# Fitting a nanobody to an ArsR family regulator

A tryptophan sits on a helix of the target, an ArsR family transcriptional regulator from Pseudonocardiaceae, with loop histidine and proline residues nearby. Around it lies a surface rich in charged side chains, which the binder, a nanobody, approaches mainly through CDR2 and CDR3.

Target sequence: METDELGRLLFGRPCRLKLALWILDHPQRRFYQSEPPSDVIAQSAVGVELRRLASLGMLTESSGKERRRIYYDRTDSSLWSIIEAARRSLER

Starting nanobody: EVQLVESGGGLVQAGESLRLSCAASGSLSSMNTYGWYRQPPGKQREGVAAIWSNGNTAYAESVKGRFAISKANAKNTVYLQMNSLRPEDTAVYYCKVTRGVRRYWGQGTQVTVSS

Predicted complex (target, then binder):
Amino acid sequence: METDELGRLLFGRPCRLKLALWILDHPQRRFYQSEPPSDVIAQSAVGVELRRLASLGMLTESSGKERRRIYYDRTDSSLWSIIEAARRSLER
Amino acid sequence: EVQLVESGGGLVQAGESLRLSCAASGSLSSMNTYGWYRQPPGKQREGVAAIWSNGNTAYAESVKGRFAISKANAKNTVYLQMNSLRPEDTAVYYCKVTRGVRRYWGQGTQVTVSS
């Protein structure tokens, strides 16, 4: 089973698993909204999907000091363990 | 499969530079994320730098302005240029590459920075 198929079947959209994995693989907890590459998620969808994760408590949103970028921080939510479990199932 | 081999570690004095290399046995052009992580003595492994397929980079705050990640797809190699090294940069440095969900790790290379 491929990542896109698991993302579609389990999370409803392929980009949801890919985006969550990208966030987990980021070297810092903080990233800005447009930072994910287009092969992970289309820029037209990234804002909506990041807000969904924030509503789940998986991210916190903040304005940058410059007020020109929206930043998110990955939280310690236990829901991240679901993403790791999905990754492990595909690594097998 | 992808195998990763790090090199370039060693013992240096504070303020000096090192360049780490990570040679891959597979094509790097097919990878999604390229990164460097480090494990300081007695601490958990932490992210240092990443470079994505689109060329964007990200760095831990503690290394911004001193470290630079790059990749050379023609050589199947990822680099970490480490300038202005400090004793707190002492760690085992690991190369990490992802392809989809799969994570590939190098064996690590020791960097020791003496004062």

Numbering runs sequentially along each chain and follows no antibody scheme. Nothing here is measured: the structures are predicted, and every effect rests on how a model rates the interface. Mutations are always in the binder, and each mutant is compared with the template, the best design up to that point.

## 1. W52M

In CDR2, W52 lies against target W22, H26 and P37. With methionine there, predicted affinity falls sharply. The model cannot place the mutant reliably, perhaps because a flexible chain is a poor substitute for a flat ring in this patch.

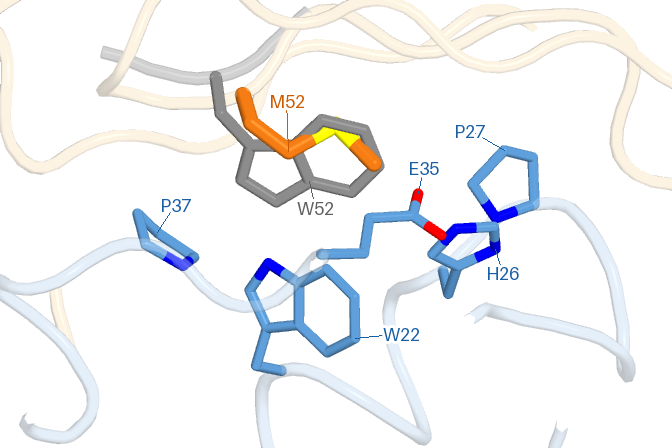
W52M, with the old side chain in gray, the new one in orange and target residues, including W22, H26 and P37, in blue. Only one of the repeated predictions is pictured each time, with dashes for its possible hydrogen bonds; a bond that most other predictions lack is treated as absent in the text.

## 2. A58G and V101G

A58 in CDR2 rests on target P27. V101 in CDR3 contacts target T3, L21, R87 and L90, and its backbone hydrogen-bonds to R87. The pair is expected to enhance affinity and becomes the template.

Both glycines only graze the target, and binder R103 loses its salt bridge to target E84. However, the backbones of binder G100 and R103 gain hydrogen bonds to target T3 and E91, respectively, and binder E61 bonds to target Q28. Less bulk may let the loops settle differently, though neither mutation can be credited alone.

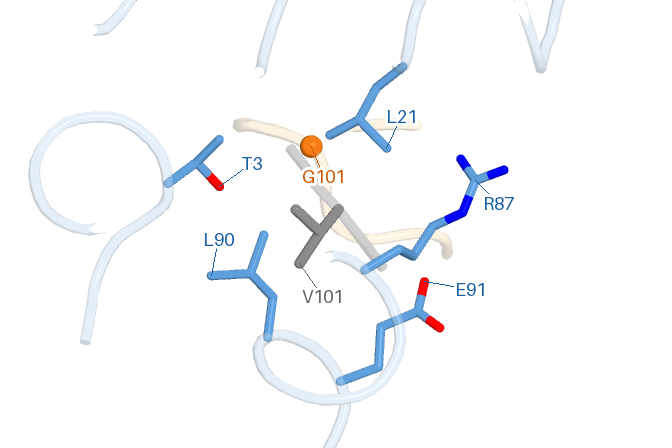
V101G beside target T3, L21, R87, L90 and E91.

## 3. N54L

N54 in CDR2 leans on target P37. Leucine is expected to reduce affinity greatly, and no dependable complex emerges. Although leucine could suit a proline neighbor, this loop position may need a small polar residue.

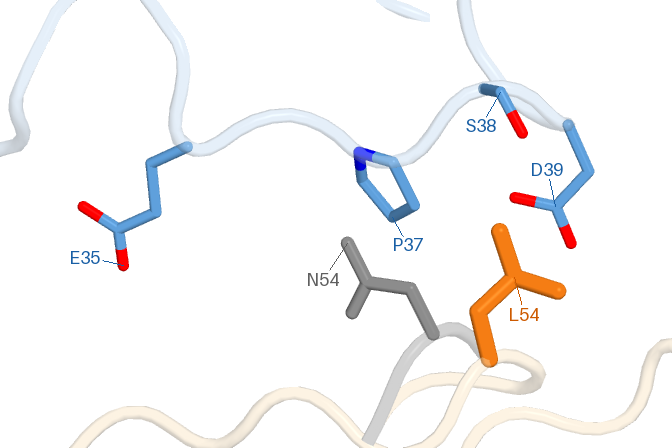
N54L near target E35, P37, S38 and D39.

## 4. S53D and Y59F

Within CDR2, S53 hydrogen-bonds to target D39, while Y59 brushes target P27 and Q28. Predicted affinity falls steeply, leaving the binder's position uncertain. Repulsion between the new aspartate and target D39 is a plausible cause, but Y59F may contribute.

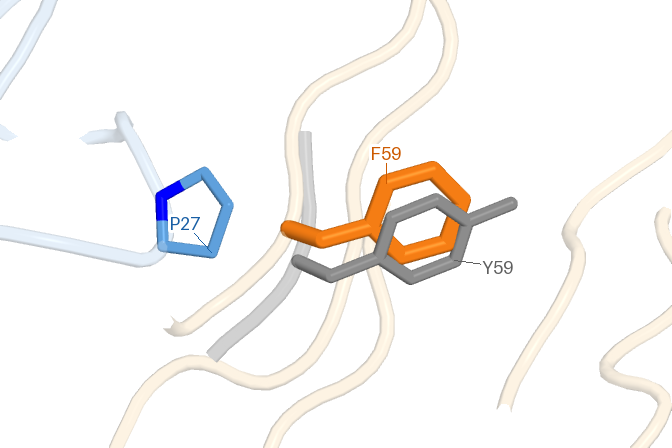
Y59F next to target P27.

## 5. N56H and G100P

N56 in CDR2 skims target Y32 and E35, and the backbone of G100 in CDR3 bonds to target T3. Together the mutations are expected to reduce affinity substantially.

H56 finds no lasting partner. P100 keeps the backbone bond and rests against target T3 and K18, while binder R103 loses its packing with target E91. Proline may constrain CDR3 awkwardly, but the histidine's share is unknown.

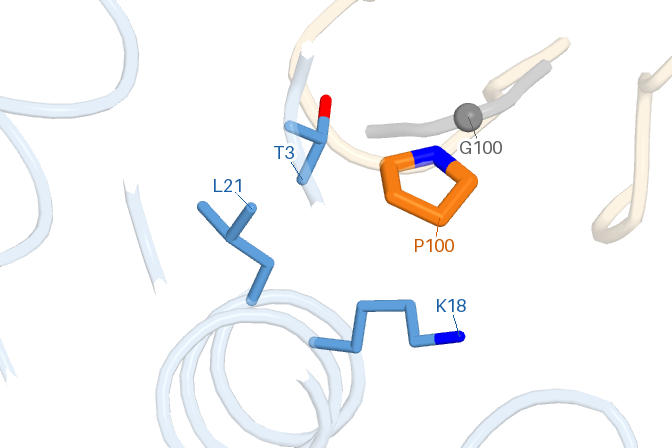
G100P with target T3, K18 and L21.

## 6. R103W

R103 in CDR3 lies along target R87 and E91, holding E91 through a salt bridge and a backbone hydrogen bond. On mutation to tryptophan, predicted affinity falls a long way.

The ring turns to target L21 and L90. Binder R102 gains a salt bridge to target E2, binder N56 bonds to target Y32, and the bond to target T3 passes from binder G100 to G101. These contacts apparently cannot replace the charge pairing with E91.

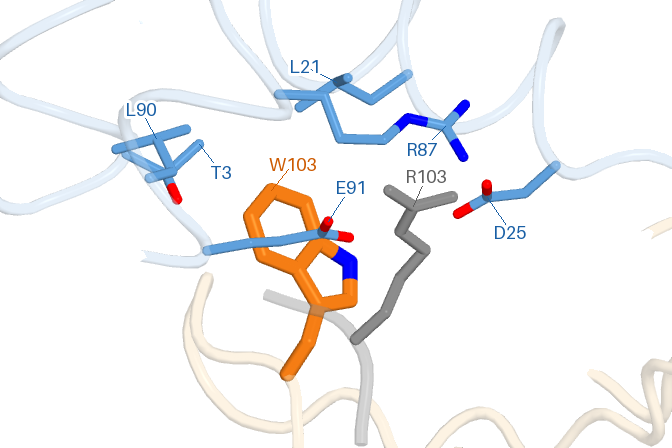
R103W among target L21, R87, L90 and E91.

## 7. S53N and G58L

S53 bonds to target D39, and G58 sits lightly against target P27. A large fall in predicted affinity follows, with no trustworthy placement of the binder. Leucine may crowd the target loop around P27, although this mutant cannot separate the two mutations.

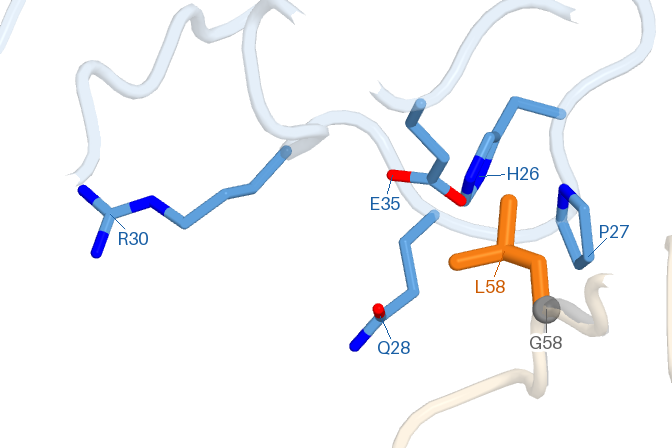
G58L laid onto the template's pose, near target H26, P27 and Q28.

## 8. G58R and G100S

G58 just reaches target P27, and G100 bonds through its backbone to target T3. These mutations are expected to reduce affinity.

S100 preserves the backbone bond. R58 lies against target H26, P27 and E35, hydrogen-bonds to Y32 and forms a salt bridge with E35, while binder E61 loses target Q28. The contacts look favorable overall and do not explain the decline.

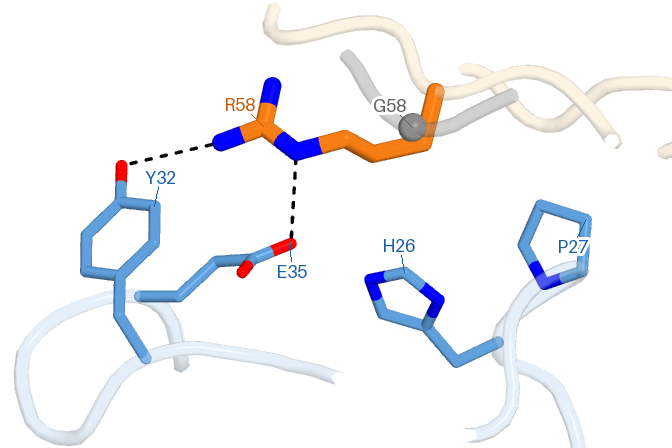
G58R with target H26, P27, Y32 and E35.

## 9. S53N and R102K

S53 partners target D39, while R102 in CDR3 hydrogen-bonds to the backbone of target L90. Predicted affinity holds about steady, and the template is retained.

N53 maintains the bond to target D39, and K102 lies against target L90 and E91. Framework Y37 loses its bond to the backbone of target D25. Since asparagine is tolerated here, G58L becomes the likelier problem in mutant 7.

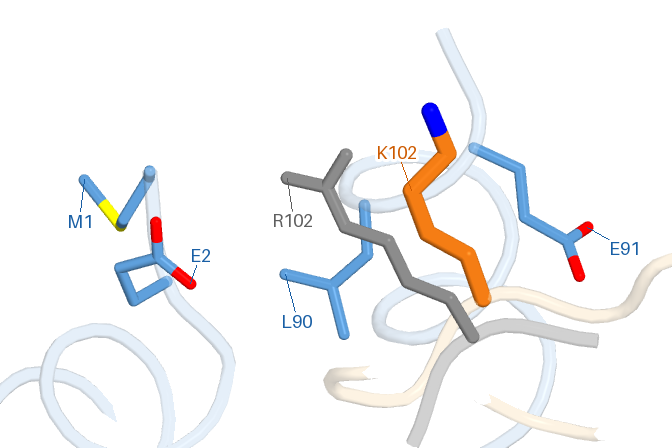
R102K near target M1, E2, L90 and E91.

## 10. R102N

This mutation also replaces the arginine that bonds to the backbone of target L90. It is expected to reduce affinity severely, and the model settles on no clear arrangement. Arginine and lysine both offer length and positive charge near target E2 and E91, which may be what asparagine lacks.

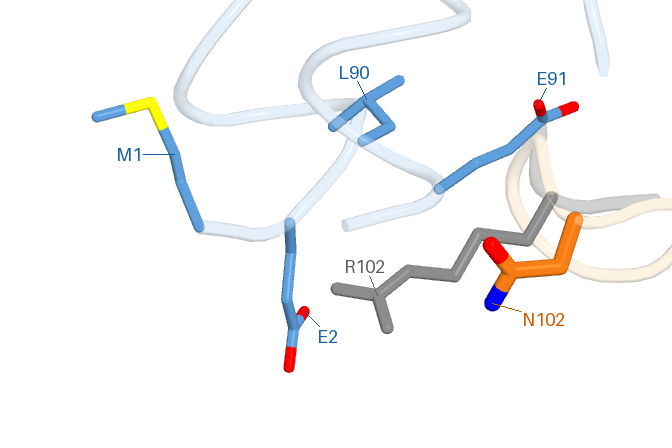
R102N beside target M1, E2, L90 and E91.

## 11. W52G and G58S

In the template, W52 covers target W22, H26, P27 and P37, while G58 grazes P27. Predicted affinity falls heavily, and the binder cannot be positioned with confidence. Given mutant 1, removing the ring is the likely cause, though serine's effect is not isolated.

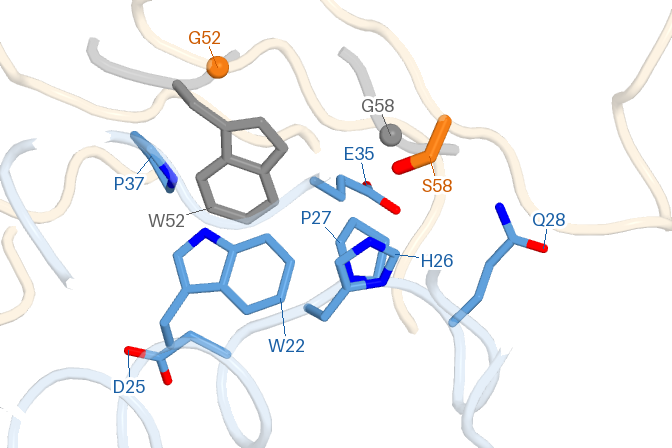
W52G and G58S facing target W22, H26, P27 and P37.

## 12. W52F

Phenylalanine now replaces the tryptophan lying across target W22, H26, P27 and P37. Predicted affinity rises, making this mutant the template.

F52 keeps target W22 and H26 but gives up the prolines. The backbone of binder G101 gains a bond to target R87, while framework Y37 loses its bond to target D25. Read alongside methionine and glycine, this suggests that an aromatic ring matters and that the smaller one seats the binder better.

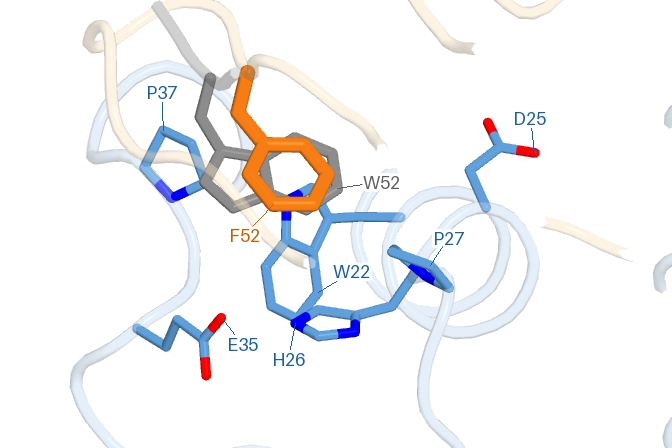
W52F with target W22, H26, P27 and P37.

## 13. N56S and R103W

N56 lightly contacts target Y32 and E35. R103 now forms salt bridges with target E84 and E91, despite the like charge of nearby R87. The combination is expected to reduce affinity drastically, and it yields no convincing complex. As in mutant 6, lost charge pairing is a likely reason, leaving serine's role unresolved.

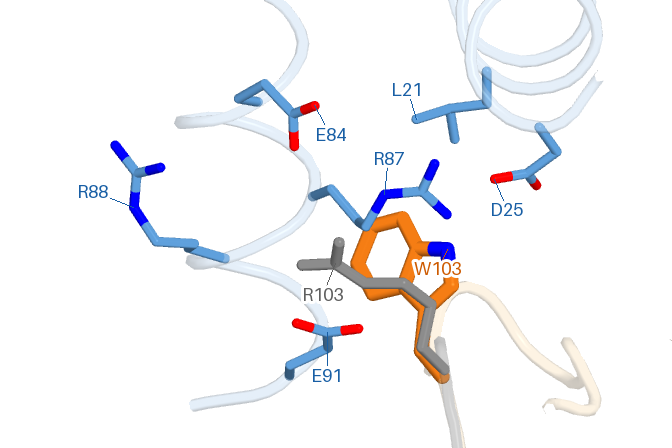
R103W laid onto the template's pose, near target E84, R87 and E91.

## 14. G101F

G101 in CDR3 hydrogen-bonds to target R87 through its backbone. With phenylalanine, predicted affinity falls sharply and the binding geometry becomes uncertain. Valine was accommodated in the starting design, but a large ring may not fit, or may disturb a loop shape that glycine allows.

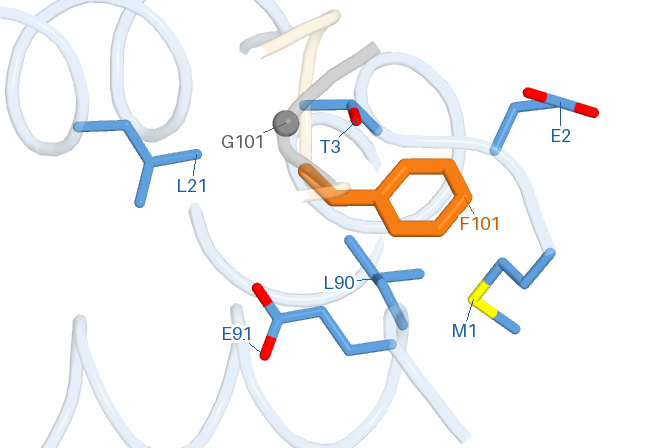
G101F amid target T3, L21, L90 and E91.

## 15. N54D and G100D

N54 rests on target P37, and the backbone of G100 bonds to target T3. The two aspartates are expected to enhance affinity, and both enter the template.

D54 stays against target P37. D100 keeps the backbone bond and adds a side-chain hydrogen bond to target T3, while binder E61 loses target Q28. A carboxylate accepting a bond from threonine could explain the gain, but N54D may share the credit.

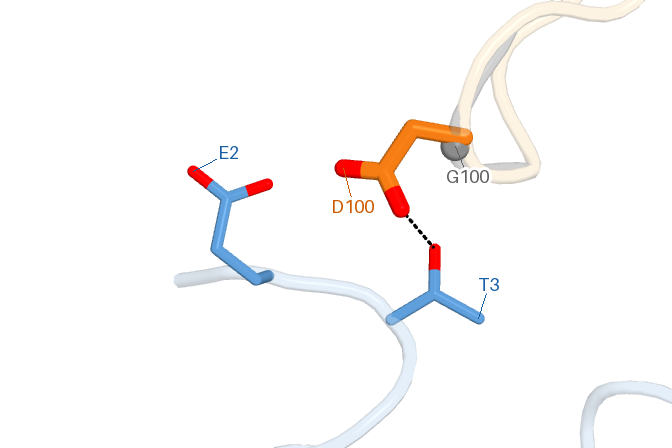
G100D beside target E2 and T3.

## 16. T98N

T98 in CDR3 makes only glancing contact with target D25 and R87. Predicted affinity falls with asparagine. N98 nevertheless hydrogen-bonds to target D25, and binder E61 regains target Q28, so the contacts leave the loss unexplained.

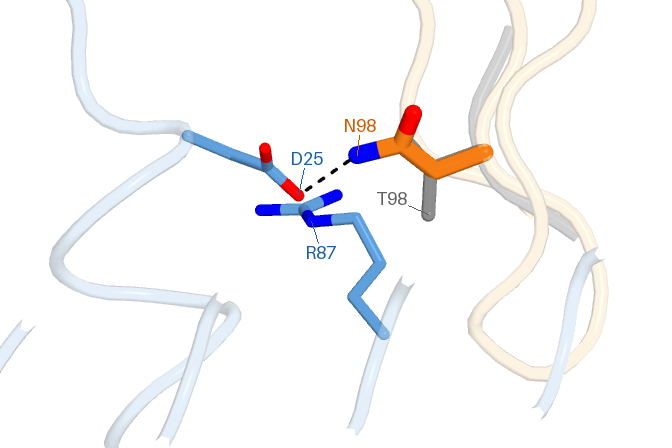
T98N near target D25 and R87.

## 17. F52N and S53V

F52 lies against target W22 and H26, and S53 bonds to target D39. Replacing both is expected to reduce affinity by a wide margin.

The binder shifts, leaving N52 on target P27 and V53 without a steady partner. Binder D54 leaves target P37, and binder K96 loses its salt bridge to target D25. Binder N56, T57 and T98 pick up target E35, Q28 and D25, respectively. Losing the ring and the hydroxyl together probably unseats CDR2.

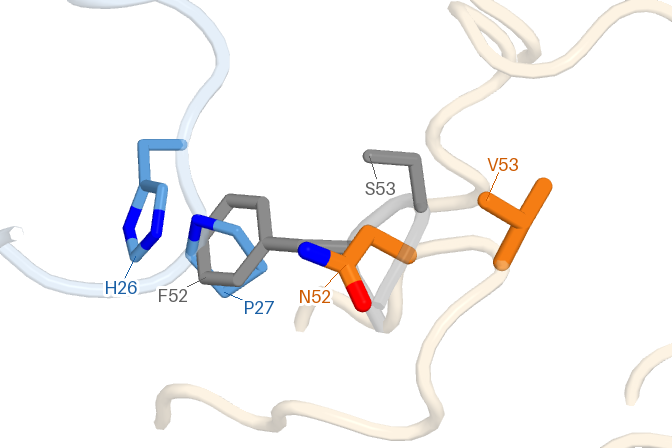
F52N and S53V near target H26 and P27, with the old binder laid onto the new pose.

## 18. Y59I and R99K

Y59 brushes target P27 and Q28, whereas R99 in CDR3 has no consistent target contact. Predicted affinity is essentially unchanged, so the template stands.

The backbone of I59 bonds to target Q28, and K99 remains unengaged. Binder E61 and T98 gain hydrogen bonds to target Q28 and D25, respectively. Again, added bonds need not bring a predicted benefit.

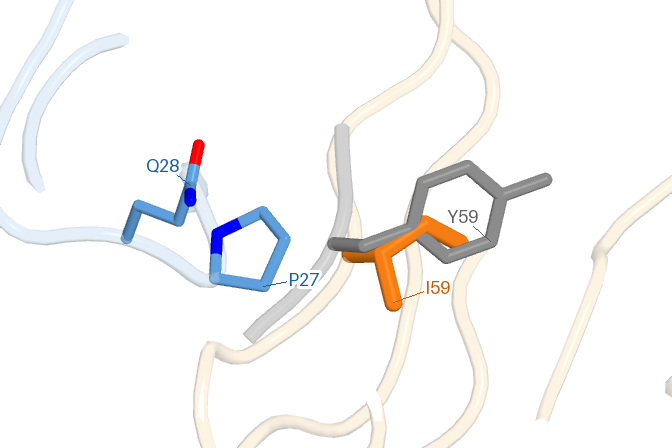
Y59I beside target P27 and Q28.

## The resulting design

Mutant 15 is the overall best, carrying W52F, N54D, A58G, G100D and V101G. Its interface is modelled with confidence, and its predicted affinity is far above that of the starting nanobody.

Final sequence: EVQLVESGGGLVQAGESLRLSCAASGSLSSMNTYGWYRQPPGKQREGVAAIFSDGNTGYAESVKGRFAISKANAKNTVYLQMNSLRPEDTAVYYCKVTRDGRRYWGQGTQVTVSS

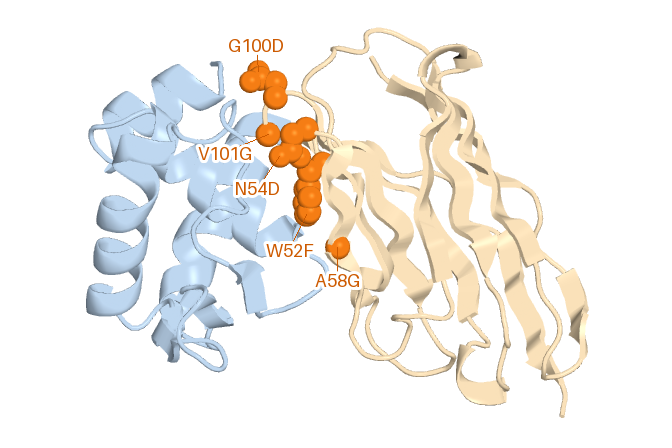
The final complex, with the target in pale blue, the binder in pale orange and side chains that differ from the start as orange spheres.

## What this target wants

In CDR2, the predictions favor an aromatic ring at position 52 against target W22 and H26, with phenylalanine ahead of tryptophan. Position 53 suits a neutral hydrogen-bond donor for target D39, and position 54 a small polar residue beside target P37. The best design also keeps small residues, A50 and G58, near target P27.

In CDR3, they favor arginine at 103 for target E84 and E91, and a long positive side chain at 102 near target L90. Binder K96 pairs with target D25 but was never varied. Aspartate at 100, bonding to target T3, and glycine at 101 are supported only as members of paired mutations.

The predictions discourage a nonaromatic residue at 52, leucine at 54, phenylalanine at 101, tryptophan at 103, and asparagine at 98 or 102. Bulk at 58, proline at 100, and aspartate or valine at 53 are also suspect, though each was tried only alongside another mutation.